# Reading a minibinder's interface with a GIY-YIG domain

A tyrosine on a strand of this bacterial GIY-YIG catalytic domain-containing protein offers a binder both a backbone to hydrogen-bond with and a ring to lean on. Our 71-residue minibinder pairs its first strand with that stretch and sets its first helix against a neighboring aromatic patch.

Target sequence: MIYVYLLESVHQRQQHYVGVTHDLKQRLRDHNEGKSPHTRKFKPWHLVVYIGFADEQTACSFEKYLKSGSGKAFLKKRFLPTKPSESG

Starting binder: MSKEEIVKEMSEVLSEFGSEDTPIIGAFRYDGKRYAFVLHKKSLSKETKEKIKKIAYEQLDDVEEVEFIQV

In silico complex, binder last:
Amino acid sequence: MIYVYLLESVHQRQQHYVGVTHDLKQRLRDHNEGKSPHTRKFKPWHLVVYIGFADEQTACSFEKYLKSGSGKAFLKKRFLPTKPSESG
Amino acid sequence: MSKEEIVKEMSEVLSEFGSEDTPIIGAFRYDGKRYAFVLHKKSLSKETKEKIKKIAYEQLDDVEEVEFIQV
């Protein structure tokens, strides 16, 4: 399985990262240990959503979609906080 | 937005990425818990569903439930 995933920074909740991995647990641990320069600045992170595909080509296509304008709008509307006061 | 509405919208987006022979596994956080779903076009045997559930629960420790959705 190949996972396309969305992270949100625990302390900087407007900061998000889309990645791809074969191992969600290990990759999340690596991000939170500061092993990736792309995500080190805003660690720690928590996992918001993931989608697992059997095929790498499909996973790559979905990653590209999520990074597009249409994919970002979809994620923002469903999974990303709009305002802190709405979390109640 | 309800959990059911999120699953419906995820299913609509993901249907463009699925294949006839391979299910898609997804999970998202909702109300402090994590819910997993499996989109599949072909009927799945009980044995296959149990194997997929095991994968979903083992990938992350905090999965609350797994829902199978035939599309």
């Amino acid at each position: 399985m190949i996972y396309v995933y969305l992270l949100e920074s625990v302390h900087q909740r407007q900061q998000h990262y889309v990645g791809v991995t074969h191992d969600l647990k290990q990759r999340l641990r690596d991000h939170n240990e500061g092993k990736s320069p792309h995500t080190r600045k805003f660690k720690p992170w928590h996992l918001v959503v993931y989608i697992g595909f059997a095929d790498e080509q499909t996973a790559c296509s979905f990653e590209k979609y999520l990074k597009s304008g249409s994919g970002k709008a979809f994620l923002k509307k469903r999974f990303l906080p709009t305002k802190p006061s709405e979390s109640g | 937005m309800s959990k059911e509405e999120i699953v419906k919208e995820m299913s609509e987006v993901l249907s463009e990425f699925g294949s006839e022979d391979t299910p898609i596994i997804g999970a998202f956080r909702y109300d402090g818990k994590r819910y997993a779903f499996v989109l599949h076009k072909k009927s799945l045997s009980k044995e296959t569903k149990e194997k997929i559930k095991k994968i979903a629960y083992e990938q992350l420790d905090d999965v609350e439930e797994v829902e199978f959705i035939q599309v």

Every complex described here is a model, and every binding outcome is predicted from those models rather than measured. Each trial makes one substitution in the template, the best binder so far.

## Around the two helices

Trial 1 changes aspartate 61 to leucine, in a binder loop, and computed binding holds about level. A salt bridge to target Lys25 gives way to nonpolar contact with Lys25 and Leu47, so the charge pair appears replaceable.

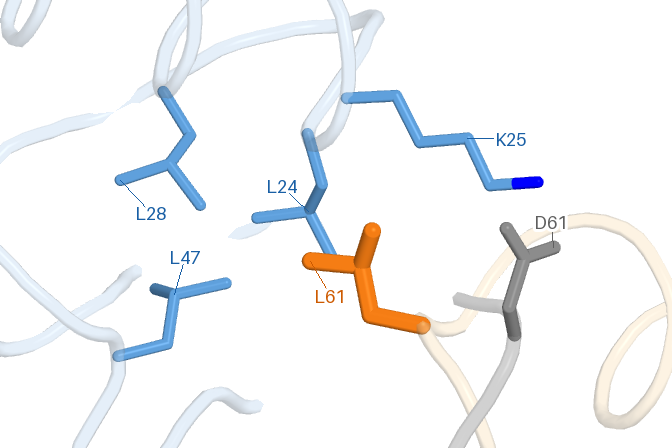
Aspartate 61 to leucine, with the old side chain gray, the new one orange, and target Leu24, Lys25, Leu28 and Leu47 blue. Here and below, any dashes link polar atoms that lie close in one sampled model; some don't hold up in repeat predictions, and the text doesn't count them.

Trial 2, isoleucine 55 to tryptophan in the second helix, ranks about the same as the template. Isoleucine only grazes target Tyr3, whereas the broad indole rests on both Met1 and Tyr3. Other contacts come and go, and the added surface brings no clear benefit.

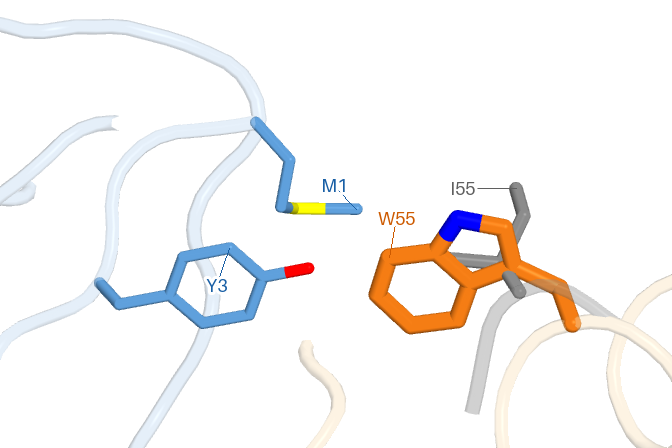
Isoleucine 55 to tryptophan, beside target Met1 and Tyr3.

Trial 3 takes leucine 14 to tyrosine in the first helix, and predicted affinity is far lower. Leucine nestles against target Ile51 and Phe62. The variant cannot be placed reliably on the target, so we can only infer that a larger, hydroxyl-tipped ring fits this hydrophobic spot badly.

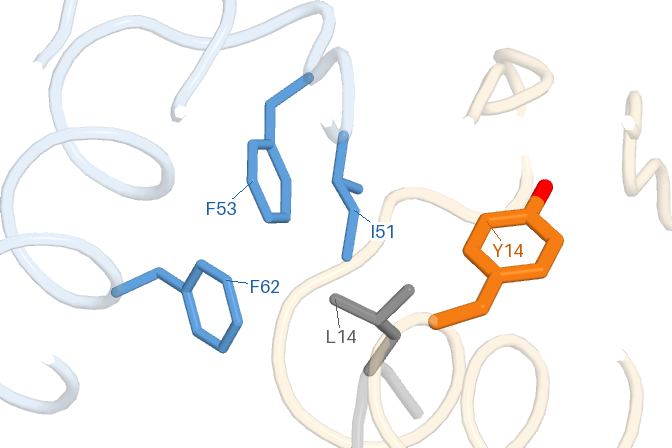
Leucine 14 to tyrosine, with target Ile51, Phe53 and Phe62.

In trial 4, glutamine 59 to glycine leaves computed binding essentially unchanged. This second-helix glutamine hydrogen-bonds to target Tyr3 and touches Tyr3 and Leu24, while glycine hardly reaches the surface. A hydrogen bond near solvent often contributes little, because water can take its place.

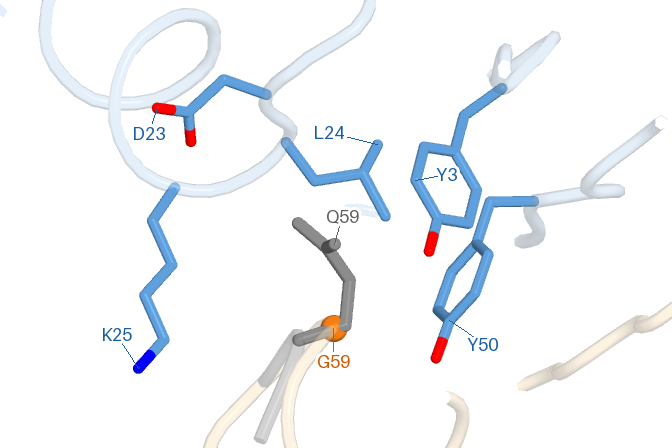
Glutamine 59 to glycine, near target Tyr3, Leu24, Lys25 and Tyr50.

Trial 5, leucine 14 to alanine, brings a large predicted loss. Again no dependable bound arrangement emerges, but a methyl group is probably too short to reach target Ile51 and Phe62. Together with the tyrosine result, this suggests a need for leucine's particular size and shape.

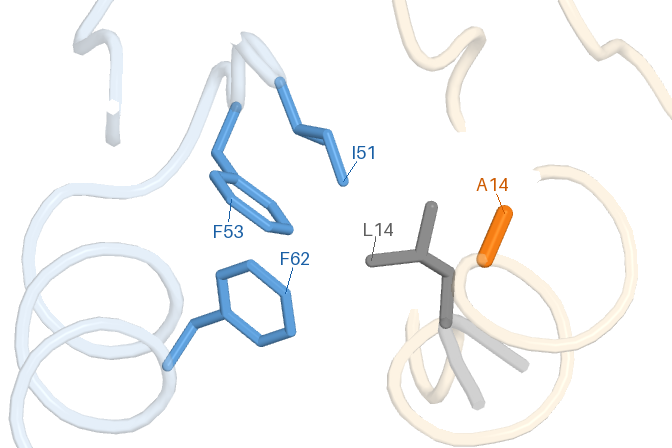
Leucine 14 to alanine, with target Ile51, Phe53 and Phe62.

Trial 6 changes lysine 3 to arginine early in the first helix, and the ranking scarcely moves. Both side chains are positive, and neither keeps a lasting contact with the target.

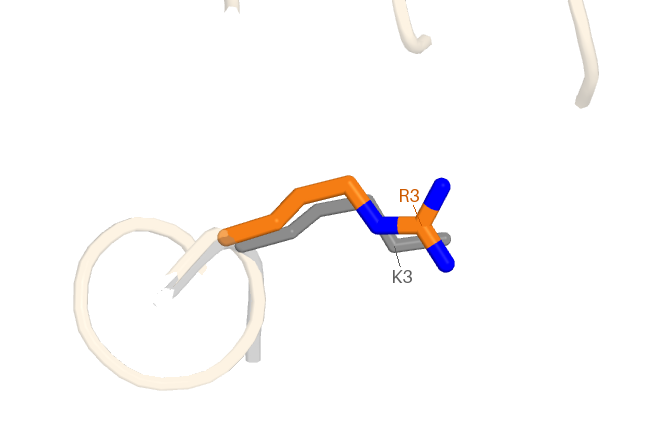
Lysine 3 to arginine, with no target residue near enough to draw.

## The paired strand and the aromatic patch

Trial 7, isoleucine 25 to glycine in the first strand, gives a comparable predicted binder. Contact with target Met1 disappears, but the backbone hydrogen bond to target Gly52 survives, and binder Phe37 now meets target Ile51. The main chain seems to do the useful work at this position.

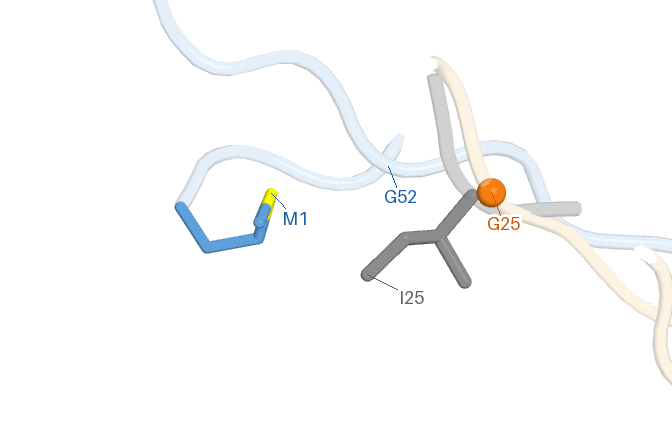
Isoleucine 25 to glycine, beside target Met1 and Gly52.

With phenylalanine 17 to asparagine, trial 8, computed binding goes down. From the first helix, the ring spreads across target Ser61, Phe62 and Tyr65; asparagine merely brushes Thr58 and Phe62. A small polar amide probably cannot cover this aromatic surface, even though binder Val13 picks up contact with target Phe62.

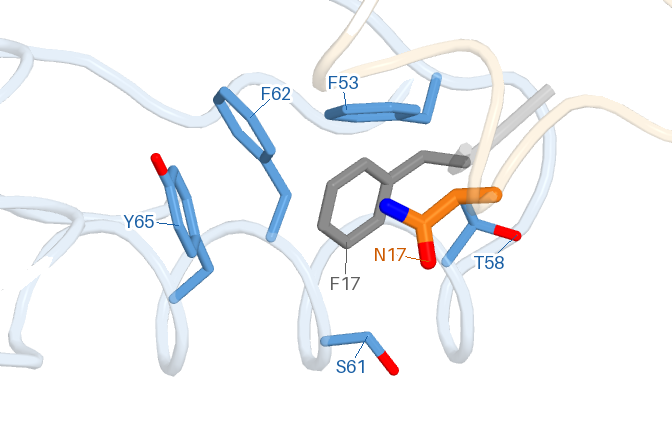
Phenylalanine 17 to asparagine, facing target Thr58, Ser61, Phe62 and Tyr65.

Trial 9 changes methionine 10 to isoleucine on the same helix, with little effect on predicted affinity. Methionine reaches target Ile51, Phe74 and Phe79, while isoleucine keeps only Phe79. A shorter hydrophobic side chain apparently suffices.

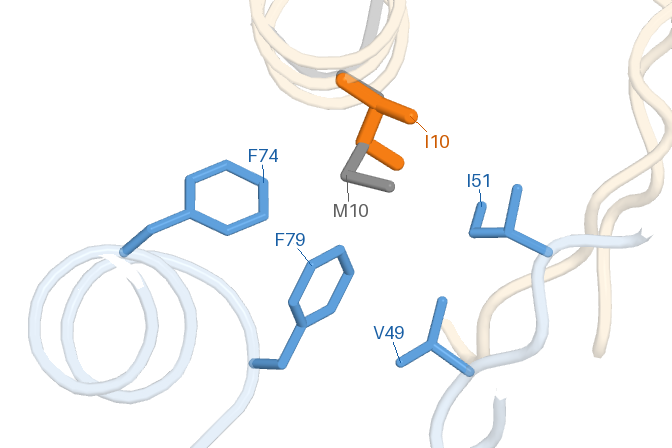
Methionine 10 to isoleucine, among target Val49, Ile51, Phe74 and Phe79.

Trial 10, valine 13 to asparagine, ranks far lower. Valine sits against target Tyr65 and Phe74, and asparagine retains only Phe74. The two side chains are similar in size, which points to polarity: an amide pressed against aromatic rings gives up water without finding good hydrogen-bond partners.

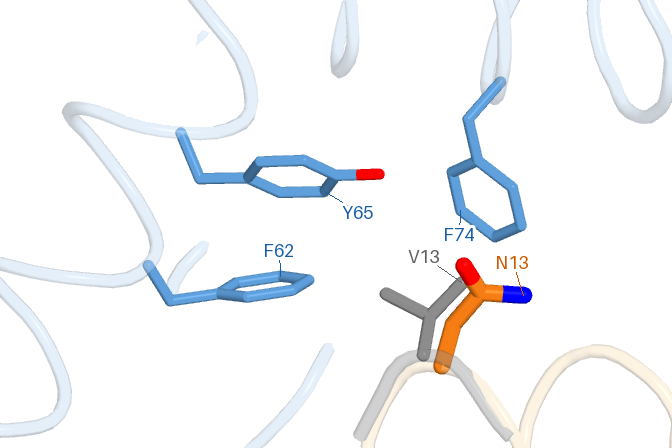
Valine 13 to asparagine, with target Phe62, Tyr65 and Phe74.

## The sheet and its flanking helices

In trial 11, still on the starting binder, arginine 34 to tyrosine yields a predicted gain and becomes the template. Both versions of this second-strand residue lie against target Leu47 and hydrogen-bond to its backbone. Elsewhere, binder Arg29 gains contact with target His46 and Val48, while binder Gln59 loses its hydrogen bond to target Tyr3. The contacts do not settle the cause, though a rigid ring may hold the same interactions at less cost than a flexible arginine.

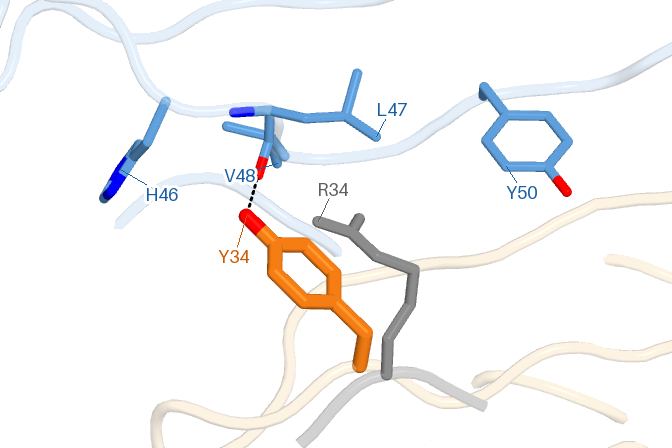
Arginine 34 to tyrosine, beside target His46, Leu47, Val48 and Tyr50.

Trial 12 takes methionine 10 to valine, and computed binding stays close to that of the new template. Here methionine touches target Phe74 and Phe79, and valine keeps both. As with isoleucine, the position seems tolerant of different nonpolar shapes.

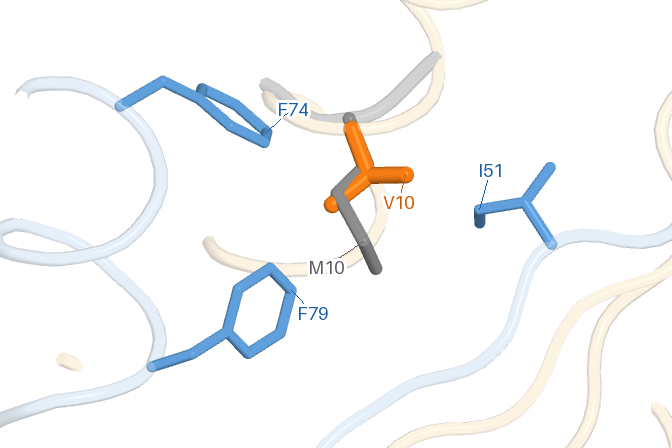
Methionine 10 to valine, among target Ile51, Phe74 and Phe79.

Trial 13, alanine 27 to methionine in the first strand, makes a poorer predicted binder. Alanine rests on target Tyr50, the tyrosine we began with, and their backbones share a hydrogen bond. Methionine preserves both interactions and also reaches target Leu47 and Val49. More contact need not mean a better fit, and the longer chain may crowd the paired strands.

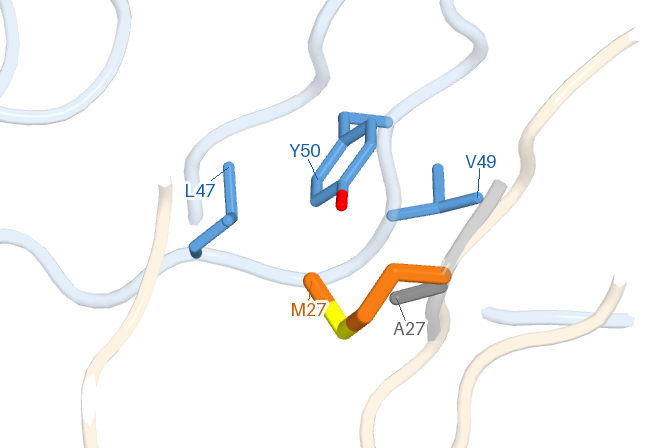
Alanine 27 to methionine, against target Leu47, Val49 and Tyr50.

Trial 14 changes glycine 26 to phenylalanine, and computed binding goes up. Glycine only skims target Tyr50 and Ile51, whereas the ring settles onto Ile51. Binder Leu14 also gains contact with target Phe53, and binder Ile25 with target Tyr50. Phenylalanine plausibly fills vacant hydrophobic space and steadies the strand. It joins Tyr34 in the template.

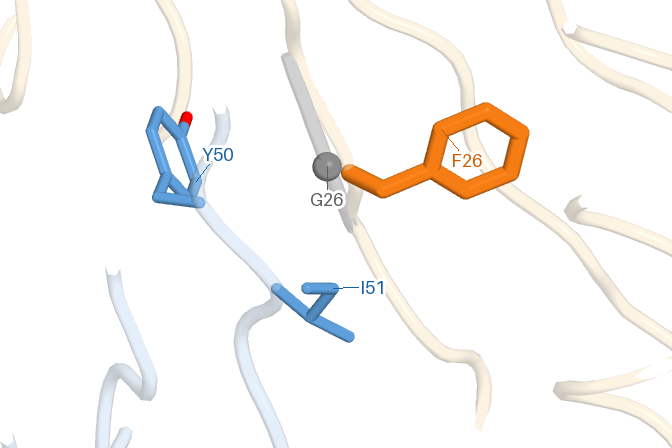
Glycine 26 to phenylalanine, beside target Tyr50 and Ile51.

Predicted affinity is much the same after trial 15, phenylalanine 17 to tyrosine. The ring still covers target Ser61 and Phe62, trading Tyr65 for Thr58. Set beside the asparagine result, this suggests that a polar group is acceptable here provided the ring remains.

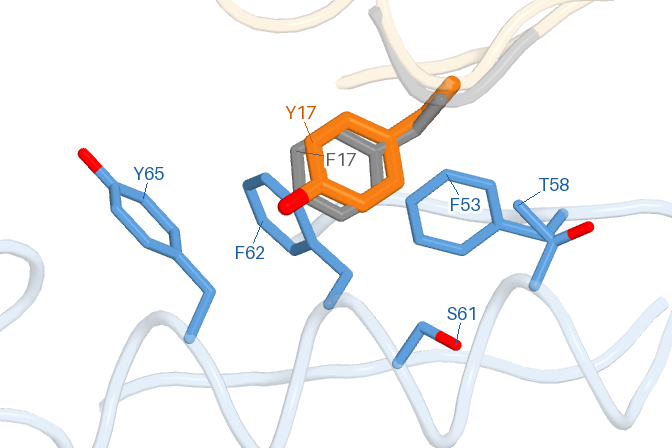
Phenylalanine 17 to tyrosine, facing target Thr58, Ser61, Phe62 and Tyr65.

Trial 16, alanine 27 to leucine, sends computed binding sharply down. Leucine keeps the backbone bond to target Tyr50 and touches Leu47 and Tyr50. However, binder Val13, Leu14 and Phe17 lose their respective contacts with target Tyr65, Phe53 and Ser61. Bulk again seems unwelcome, and branched leucine, less pliable than methionine, may shift the binder enough to disturb its first helix.

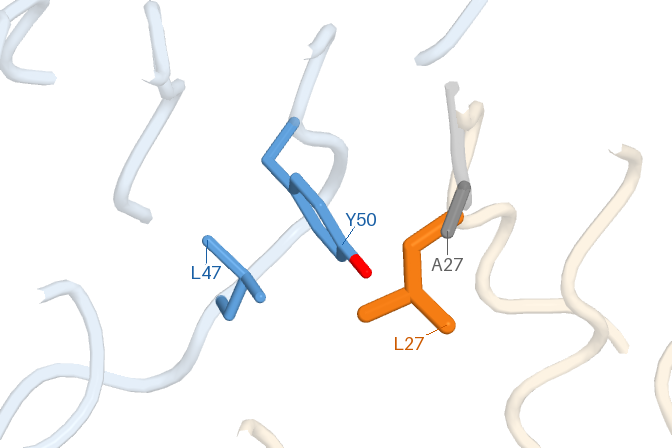
Alanine 27 to leucine, against target Leu47 and Tyr50.

Trial 17 changes glutamate 58 to lysine in the second helix and ranks about level with the template. Either side chain makes only glancing contact with target Lys25, which may be why reversing the charge matters so little.

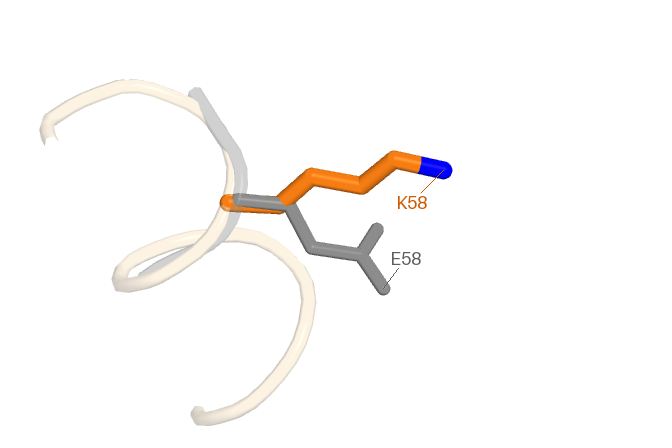
Glutamate 58 to lysine, shown without any target residue.

## The whole interface

The best design carries two substitutions, arginine 34 to tyrosine and glycine 26 to phenylalanine. It ranks far higher than the starting binder, and its interface is modeled with confidence.

Final binder: MSKEEIVKEMSEVLSEFGSEDTPIIFAFRYDGKYYAFVLHKKSLSKETKEKIKKIAYEQLDDVEEVEFIQV

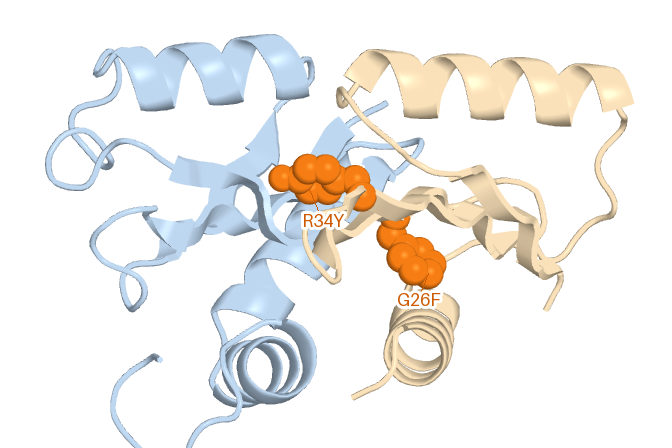
The final complex, with the target pale blue, the binder pale orange, and the substituted Phe26 and Tyr34 side chains as orange spheres.

The predictions favor a binder strand that pairs with the backbone of target Val48, Tyr50 and Gly52. In the binder's sheet, they prefer phenylalanine at 26 over target Ile51, a small alanine at 27 against target Tyr50, and tyrosine at 34 beside target Leu47.

They also favor a hydrophobic helix face over target Phe62, Tyr65, Phe74 and Phe79, with valine at binder position 13, leucine at 14 and an aromatic ring at 17. Position 10 accepts each nonpolar residue tried, and the substitutions at 3, 25, 55, 58, 59 and 61 make little predicted difference. The changes the models argue against are added bulk at 27, a small polar side chain at 13 or 17, and a marked departure from leucine's size at 14.